A tyrosine on one of the helices of an interleukin-20-like protein from cartilaginous fishes (Chondrichthyes) is the landmark of this target site. Beside it runs a strip of aromatic and aliphatic side chains, bordered by charged ones. The binder is a helical miniprotein of 93 residues. All structures and outcomes described here are computed predictions about the interface, not measurements.

Target sequence: MRLLNDATFRSIPAEESCCFLNHLLRFYVENVFKHYTPTSDLIKRKTSSLANSFLSVKRDLRQCHAQRKCNCGEQSRAQIKKIQNAFEMLDQRAATVKAYSEVDILIRWMHGFQRN

Starting binder: MNSKEEKEAMKLIKELYKELFDALEKVDKGSEDSDKIFDIITLLIMIFMILAVAIFISGGGLSKSAFKKIYKMIQELKKETKEFLKKIKKKKK

Folding the sequences together gives this model.
């Protein structure tokens, strides 16, 4: 069963897309990577070199949500909660692999929202 | 809008991600090879999130220096992935 269901995408009103996309990206940035630990020194060095950029990403997502007040309707909030609950019900490694495997869906949704 | 270079970087990430995920399904769970593939996928998705936020949330894209760093890392990961996957194929022979 997918975290990012196409019925979810079709159910989000256009005026709520900003809020939905912001929260979905925050879900990946804050929840999916939460417990990740690199297993090799090479990967550790690469992730360390991205650390400042990733902190900036977290800050930008929080500021955009707080300051711009993307329109968050009941539908967007319900769908994000569904995704978060489904992720949290799985074993941590399995949940992370599942979220990673659905990034191509996320890419398609971002392009879909951008066209409008 | 998205710059042409940032769109090409996202396309490269997508191609590499698919290749790595196909490989992840073929290796033994919990193996050293599985952990390495998982690490590379994680790093690619972190890079993707940096690009996605810059393009879709912040709106201006990355600075030239930030993008250059990200692009270099994508190219390094592409090379490492090709070498690693060749190695895995040799083990299977």
């Amino acid at each position: 069963m997918r975290l990012l269901n196409d019925a979810t995408f079709r159910s989000i009103p256009a005026e709520e897309s900003c809020c939905f996309l912001n929260h979905l990206l925050r879900f990946y940035v804050e929840n999916v990577f939460k417990h990740y630990t690199p297993t090799s020194d090479l990967i550790k060095r690469k992730t360390s070199s991205l650390a400042n950029s990733f902190l900036s990403v977290k800050r930008d997502l929080r500021q955009c949500h707080a300051q711009r007040k993307c329109n968050c309707g009941e539908q967007s909030r319900a769908q994000i909660k569904k995704i978060q609950n489904a992720f949290e019900m799985l074993d941590q490694r399995a949940a992370t692999v599942k979220a990673y495997s659905e990034v191509d869906i996320l890419i398609r949704w971002m392009h879909g929202f951008q066209r409008n | 809008m998205n710059s042409k270079e940032e769109k090409e970087a996202m396309k490269l990430i997508k191609e590499l991600y698919k290749e790595l995920f196909d490989a992840l399904e073929k290796v033994d769970k919990g193996s050293e090879d599985s952990d390495k593939i998982f690490d590379i996928i994680t790093l690619l998705i972190m890079i993707f999130m940096i690009l996605a936020v810059a393009i879709f949330i912040s709106g201006g894209g990355l600075s030239k220096s930030a993008f250059k760093k990200i692009y270099k890392m994508i190219q390094e990961l592409k090379k490492e992935t090709k070498e690693f996957l060749k190695k895995i194929k040799k083990k299977k022979k």

The binder lays its second helix along the site, from target Tyr36 and Tyr100 at one end to Leu61 and Met110 at the other. Its first helix reaches target Ser101 and Asp104, and its third reaches target Lys46. Each mutant is made from, and compared with, the working design, meaning the best so far.

The first mutant is T42D+F48W+I50L. Binder Thr42 hydrogen-bonds to target Tyr100, Phe48 rests on target Val103 and Ile107, and Ile50 meets target Leu50, Ser53, Phe54 and Val57. Predicted binding is weaker. Asp42 lacks the hydrogen bond, the new leucine keeps only target Ser53 and Phe54, and Trp48 extends to target Asp104. An unpaired carboxylate among aromatic rings may be costly, but the edits cannot be separated.

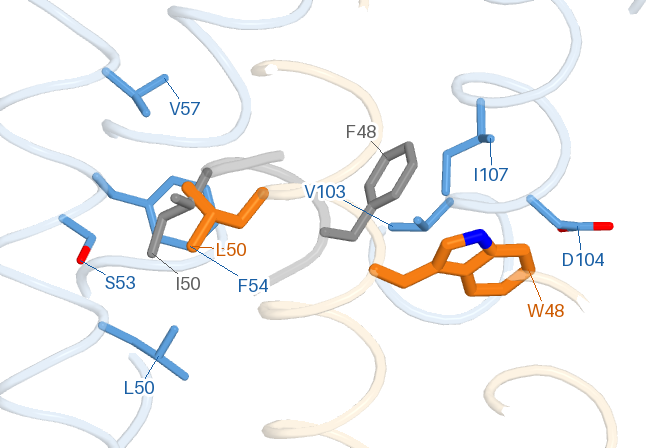
I50L and F48W are shown with old side chains in gray, new ones in orange, and target residues including Phe54, Val103 and Ile107 in blue. The close-ups each come from a single predicted structure, whose polar contacts are dashed; a bond that most other predictions lack is treated as absent in the text.

F38Q+D39H alters the start of the second helix, where Phe38 nestles among target Tyr36, Arg93, Val97 and Tyr100, and Asp39 hydrogen-bonds to target Tyr36 and Thr39. The pair is predicted to be deleterious. His39 preserves those side-chain bonds, though not one to the target backbone, while Gln38 finds no lasting partner. Lost aromatic packing is a likely cause.

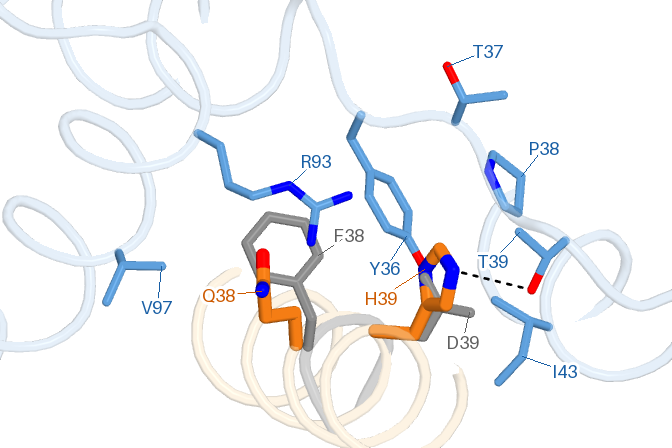
D39H and F38Q appear beside target Tyr36, Thr39 and Arg93.

In M1P+E6Q+I50L+V53I, the first two edits lie away from the interface, Ile50 covers the patch around target Phe54, and Val53 touches target Val57 and Leu61. Predicted binding is stronger, and all four edits enter the working design. Ile53 additionally reaches target Leu25, suggesting that its extra carbon fills spare hydrophobic space.

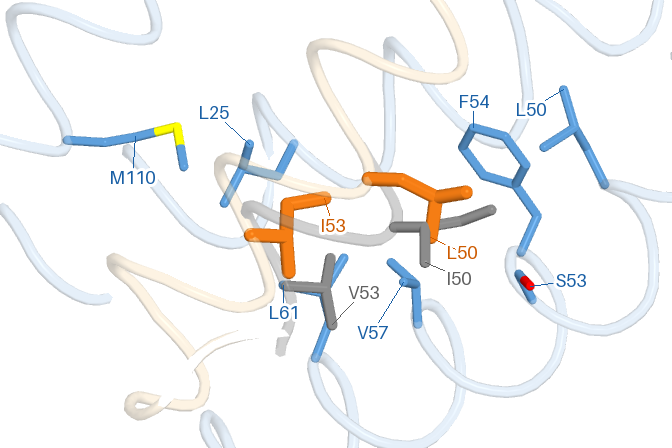
I50L and V53I face target Leu25, Phe54, Val57 and Leu61.

Y17P+D39N+T42D+E76Y involves all three binder helices. Tyr17 now only grazes the target, Asp39 and Thr42 make their hydrogen bonds, and Glu76 forms a salt bridge with target Lys46. The combination is predicted to be strongly deleterious. No reliable bound arrangement emerges, so contacts cannot explain it. Proline may disrupt the first helix while the other edits disturb polar pairings.

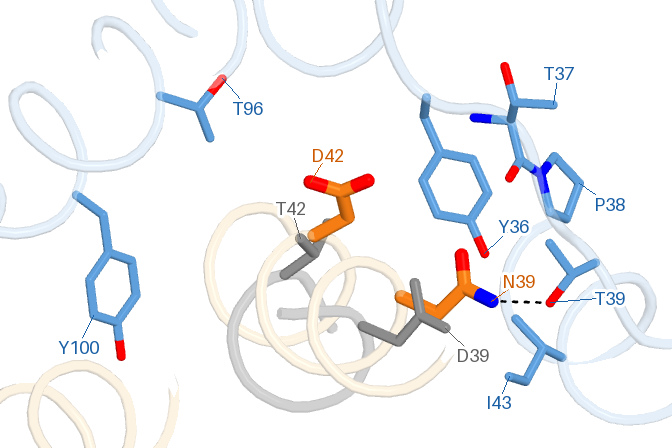
D39N and T42D are drawn with target Tyr36, Thr39 and Tyr100.

M10Q+F56T+S58A replaces Met10, which skims target Ile107, Phe56, which lies against target Met110, His111 and Gln114, and Ser58, which hydrogen-bonds to target Asp60. Predicted binding is much weaker. Thr56 still meets target Met110 and Gln114, but Ala58 cannot make the hydrogen bond and Gln10 has no stable contact. Losing the broad ring at binder position 56 plausibly contributes.

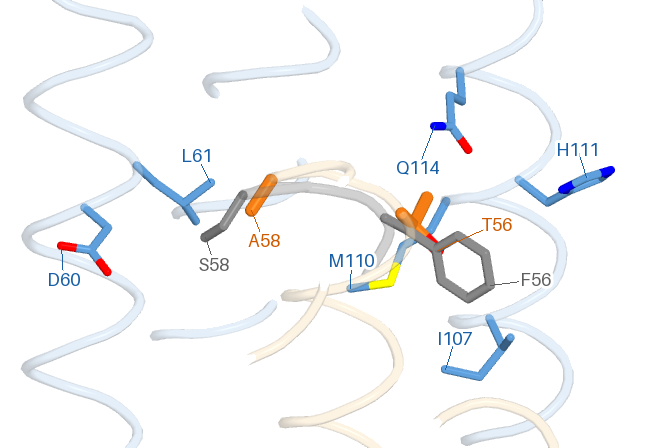
F56T and S58A appear with target Asp60, Leu61, Met110 and Gln114.

I41V+F48P+M49R+F56L runs along the second helix. Ile41 touches target Tyr100, Met49 sits among target Tyr28, Phe33, Val103 and Leu106, and the two phenylalanines cover target Ile107 and Met110. The effect is predicted to be severely deleterious, and the binder cannot be placed with confidence. A proline in mid-helix and a charge in a hydrophobic pocket could each be responsible.

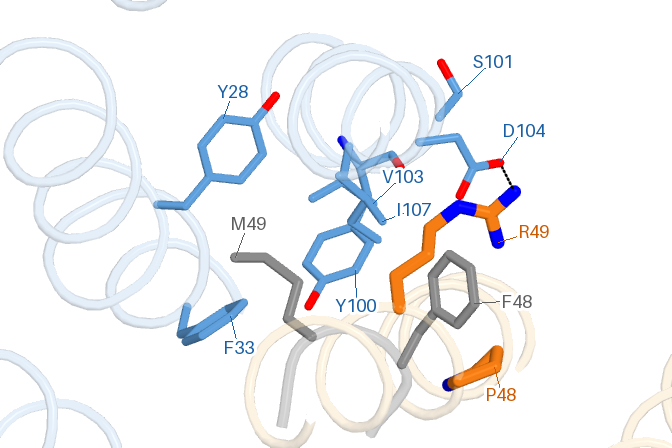
M49R and F48P are shown with target Tyr28, Phe33, Val103 and Ile107.

I45F+E76L changes Ile45, which lies against target Phe33 and Tyr100, and Glu76, the partner of target Lys46. Predicted binding is weaker. Phe45 spreads onto target Tyr28, Ala99 and Val103, but binder Phe38 leaves target Tyr100 and the salt bridge disappears. Crowding or the lost charge pair may outweigh the added surface.

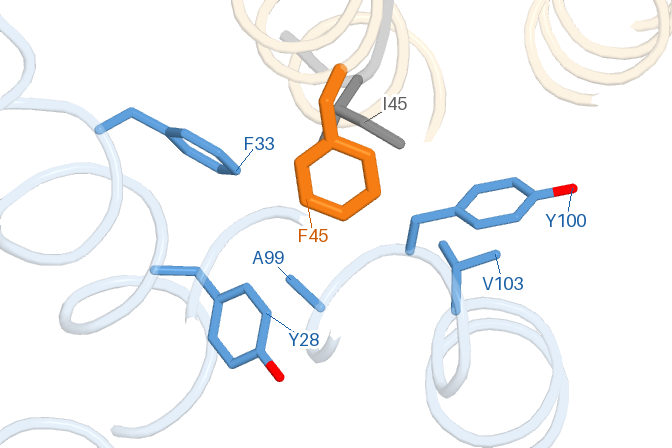
I45F sits among target Tyr28, Phe33, Ala99, Tyr100 and Val103.

Y17R+F56E puts charges in place of Tyr17, loosely near target Asp104, and Phe56, on target Met110. This mutant is predicted to be deleterious. Arg17 gains a salt bridge to target Asp104 and hydrogen bonds to the target backbone, while Glu56 stays beside target Met110. Those gains probably fail to offset a carboxylate on a largely nonpolar patch.

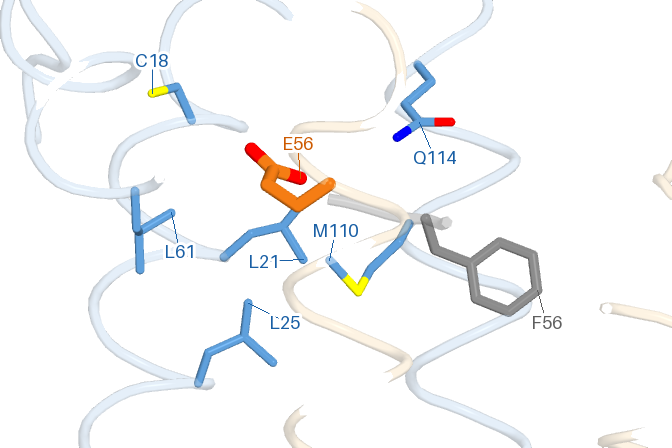
F56E is shown near target Leu25, Met110 and Gln114, with the old binder laid onto the new pose.

In I41V+T42I+M49L, Ile41 and Thr42 both start in contact with target Tyr100, and Met49 occupies the pocket by target Tyr28 and Phe33. Predicted binding is much weaker. Val41 loses touch, Ile42 meets target Tyr36 and Thr96 but not Tyr100, and Leu49 keeps only target Tyr28. Together, these modest edits seem to loosen the center of the interface.

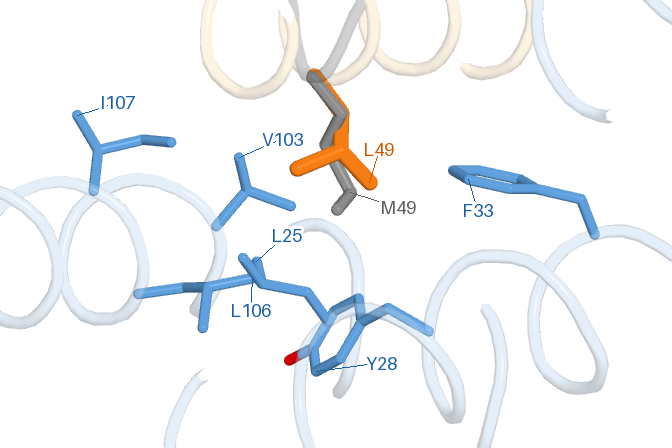
M49L is drawn with target Tyr28, Phe33, Val103 and Leu106.

K14R+L50W+I70R+M73E changes binder Leu50, on target Ser53, Phe54 and Val57, and Met73, on target Lys46 and Leu50, along with the marginal Lys14 and Ile70. The set is predicted to be neutral and is not kept. Arg14 pairs with target Asp104, whereas Trp50 gives up target Val57 and Glu73 disengages. Gains and losses may cancel.

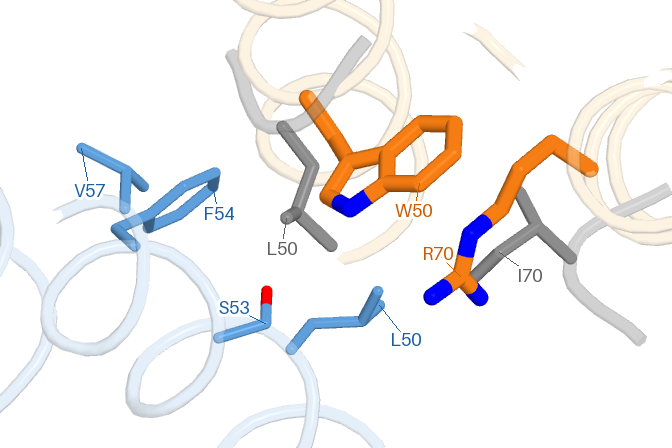
L50W and I70R appear with target Leu50, Ser53, Phe54 and Val57.

I45T+M46E makes two central residues polar. Ile45 touches target Phe33 and Tyr100, and Met46 touches target Phe33, Thr47, Leu50 and Phe54. The pair is predicted to be beneficial and joins the working design. The new side chains keep most of those neighbors, and binder Asp39 gains a hydrogen bond to the backbone of target Ser40. The contacts do not clearly explain the gain in so nonpolar a setting.

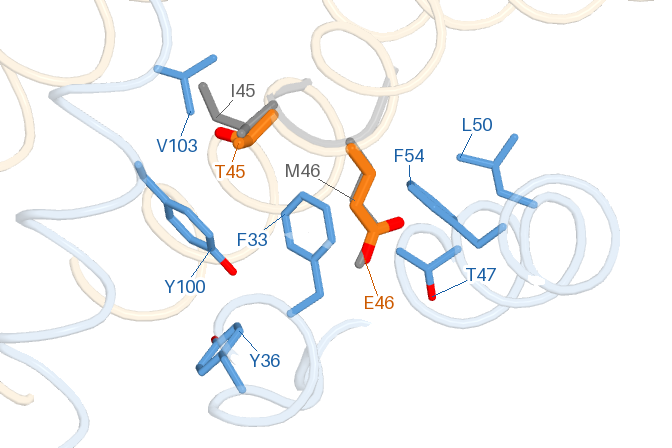
M46E and I45T face target Phe33, Thr47, Phe54 and Tyr100.

F48K+M49L+I55E+F56W edits Phe48, on target Val103 and Ile107, the pocket residue Met49, and Ile55, by target Gln114. Phe56 by now reaches target Leu21, Leu25 and Leu61 as well as Met110. Predicted binding is stronger, and all four edits are carried forward. Lys48 forms a salt bridge with target Asp104 while still lying on Ile107, Trp56 covers the leucine cluster, and Glu55 makes only glancing contact. Leu49 retains the whole pocket here, so its earlier poor fit apparently depends on context. The charge pair and the larger ring are both plausible contributors.

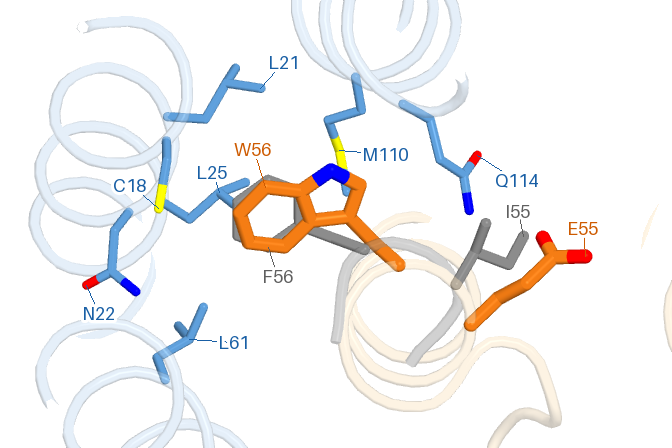
F56W and I55E are shown with target Leu21, Leu25, Leu61, Met110 and Gln114.

In E25K+K36F+T42M, neither Glu25 nor Lys36 has a regular partner, and Thr42 touches target Tyr36 and Tyr100, by now without its hydrogen bond. The mutant is predicted to be beneficial and becomes the working design. Phe36 adds packing against target Ser40 and Ile43, Met42 keeps both tyrosines, and Lys25 stays clear of the target. A wider nonpolar footprint may account for the gain.

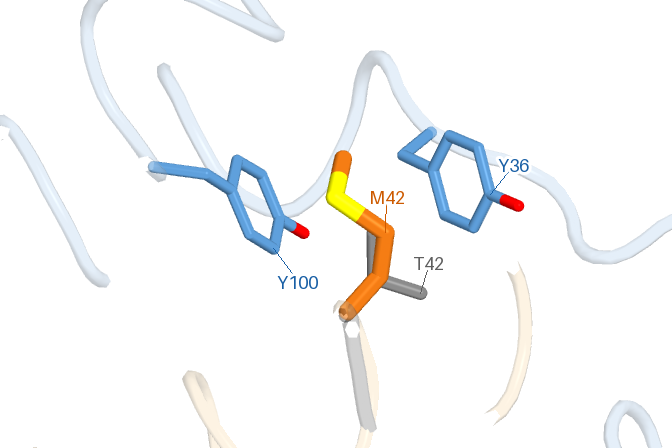
T42M lies beside target Tyr36 and Tyr100.

L43R+E46A+L49M+A52V alters the middle of the second helix. Leu43 lies across target Ile43, Lys46, Thr47 and Leu50, and Glu46 now hydrogen-bonds to target Tyr100. Leu49 fills its pocket, and Ala52 meets target Ile107 and Met110. Predicted binding is weaker. Arg43 brings a positive charge close to target Lys46, and Ala46 retains only target Phe54, while Met49 and Val52 remain packed. Repulsion and the missing hydrogen bond are likely costs.

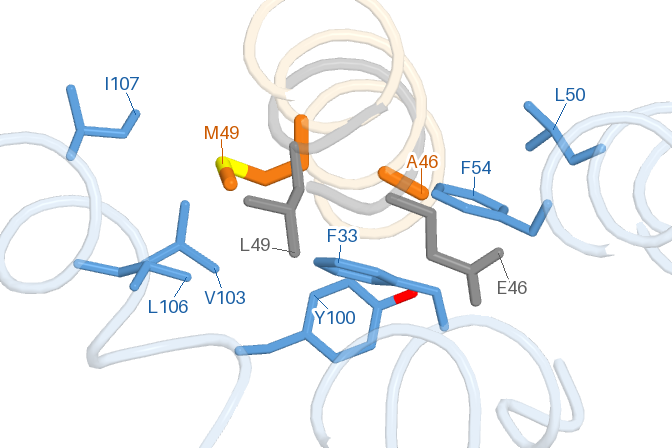
L49M and E46A appear with target Phe33, Phe54, Tyr100 and Leu106.

A23I+D35K+D39E changes Ala23, off the interface, Asp35, which brushes target Thr39, and Asp39, which hydrogen-bonds to the target loop at Tyr36, Thr39 and Ser40. The result is predicted to be neutral, leaving the working design as it is. Glu39 reproduces those bonds and Lys35 leans on target Thr39, suggesting that the loop accepts either carboxylate.

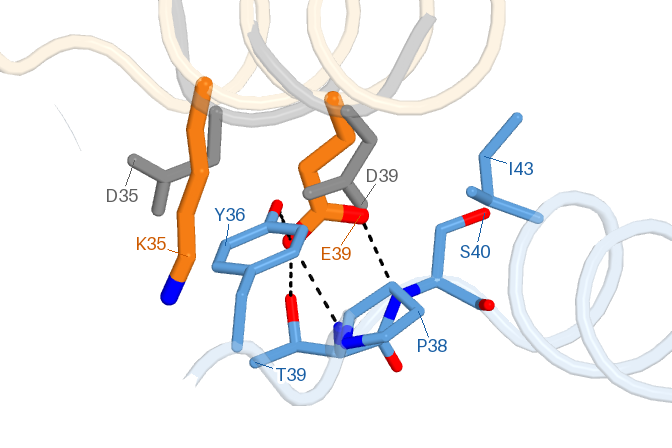
D39E and D35K are drawn with target Tyr36, Pro38, Thr39 and Ser40.

F38Y+I40N+E46Y+S58I replaces Phe38, on target Tyr36 and Val97, Ile40, on target Ile43, Glu46, bonded to target Tyr100, and the now unengaged Ser58. Predicted binding is much weaker. Tyr38 shifts to target Arg93, Asn40 scarcely reaches the target, and Tyr46 stays among the aromatic rings without the hydrogen bond. Binder Thr45 also loses target Tyr100, so added bulk may be disturbing the fit there.

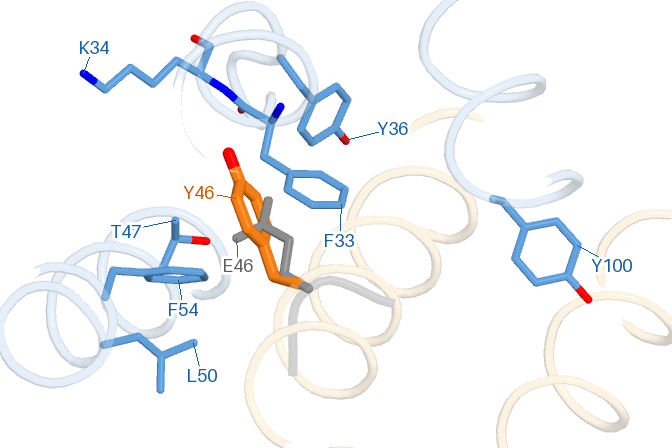
E46Y is shown with target Phe33, Thr47, Phe54 and Tyr100.

The best design overall is the one completed by E25K+K36F+T42M, which also carries M1P+E6Q+I50L+V53I, I45T+M46E and F48K+M49L+I55E+F56W. Its predicted binding is much stronger than that of the starting binder, and its interface is modelled with confidence.

Final binder: PNSKEQKEAMKLIKELYKELFDALKKVDKGSEDSDFIFDIIMLLTEIKLLLAIAEWISGGGLSKSAFKKIYKMIQELKKETKEFLKKIKKKKK

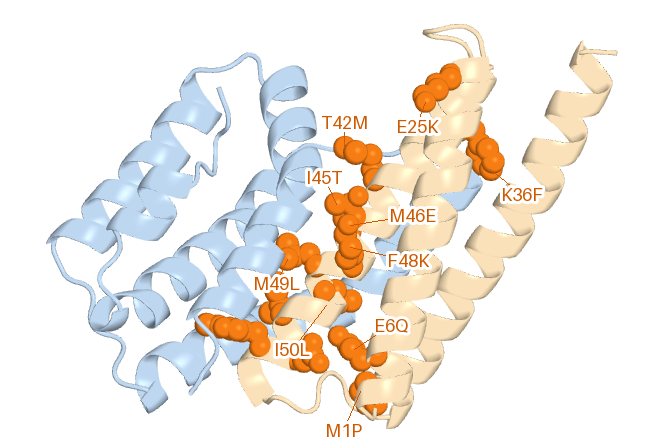
The final complex shows the target in pale blue and the binder in pale orange, with side chains that differ from the start as orange spheres.

The predictions favor one long helix carrying most of the interface, although grouped edits leave individual contributions uncertain. Its core has aliphatic residues at binder positions 49, 50 and 53, facing target Phe33, Phe54 and Leu25, and a large aromatic at 56 over target Leu21, Leu61 and Met110. At its other end, phenylalanines at 36 and 38, methionine at 42 and leucine at 43 cover the surface around target Tyr36 and Ile43.

Charges are favored where they have partners: Asp or Glu at binder position 39 for the target loop, Glu46 (beside a compact Thr45) for target Tyr100, Lys48 for target Asp104, and Glu76 for target Lys46. The predictions disfavor mutants with proline inside a binder helix, arginine at 43 or 49, aspartate or isoleucine at 42, alanine or tyrosine at 46, a more polar residue at 38, or no aromatic ring at 56.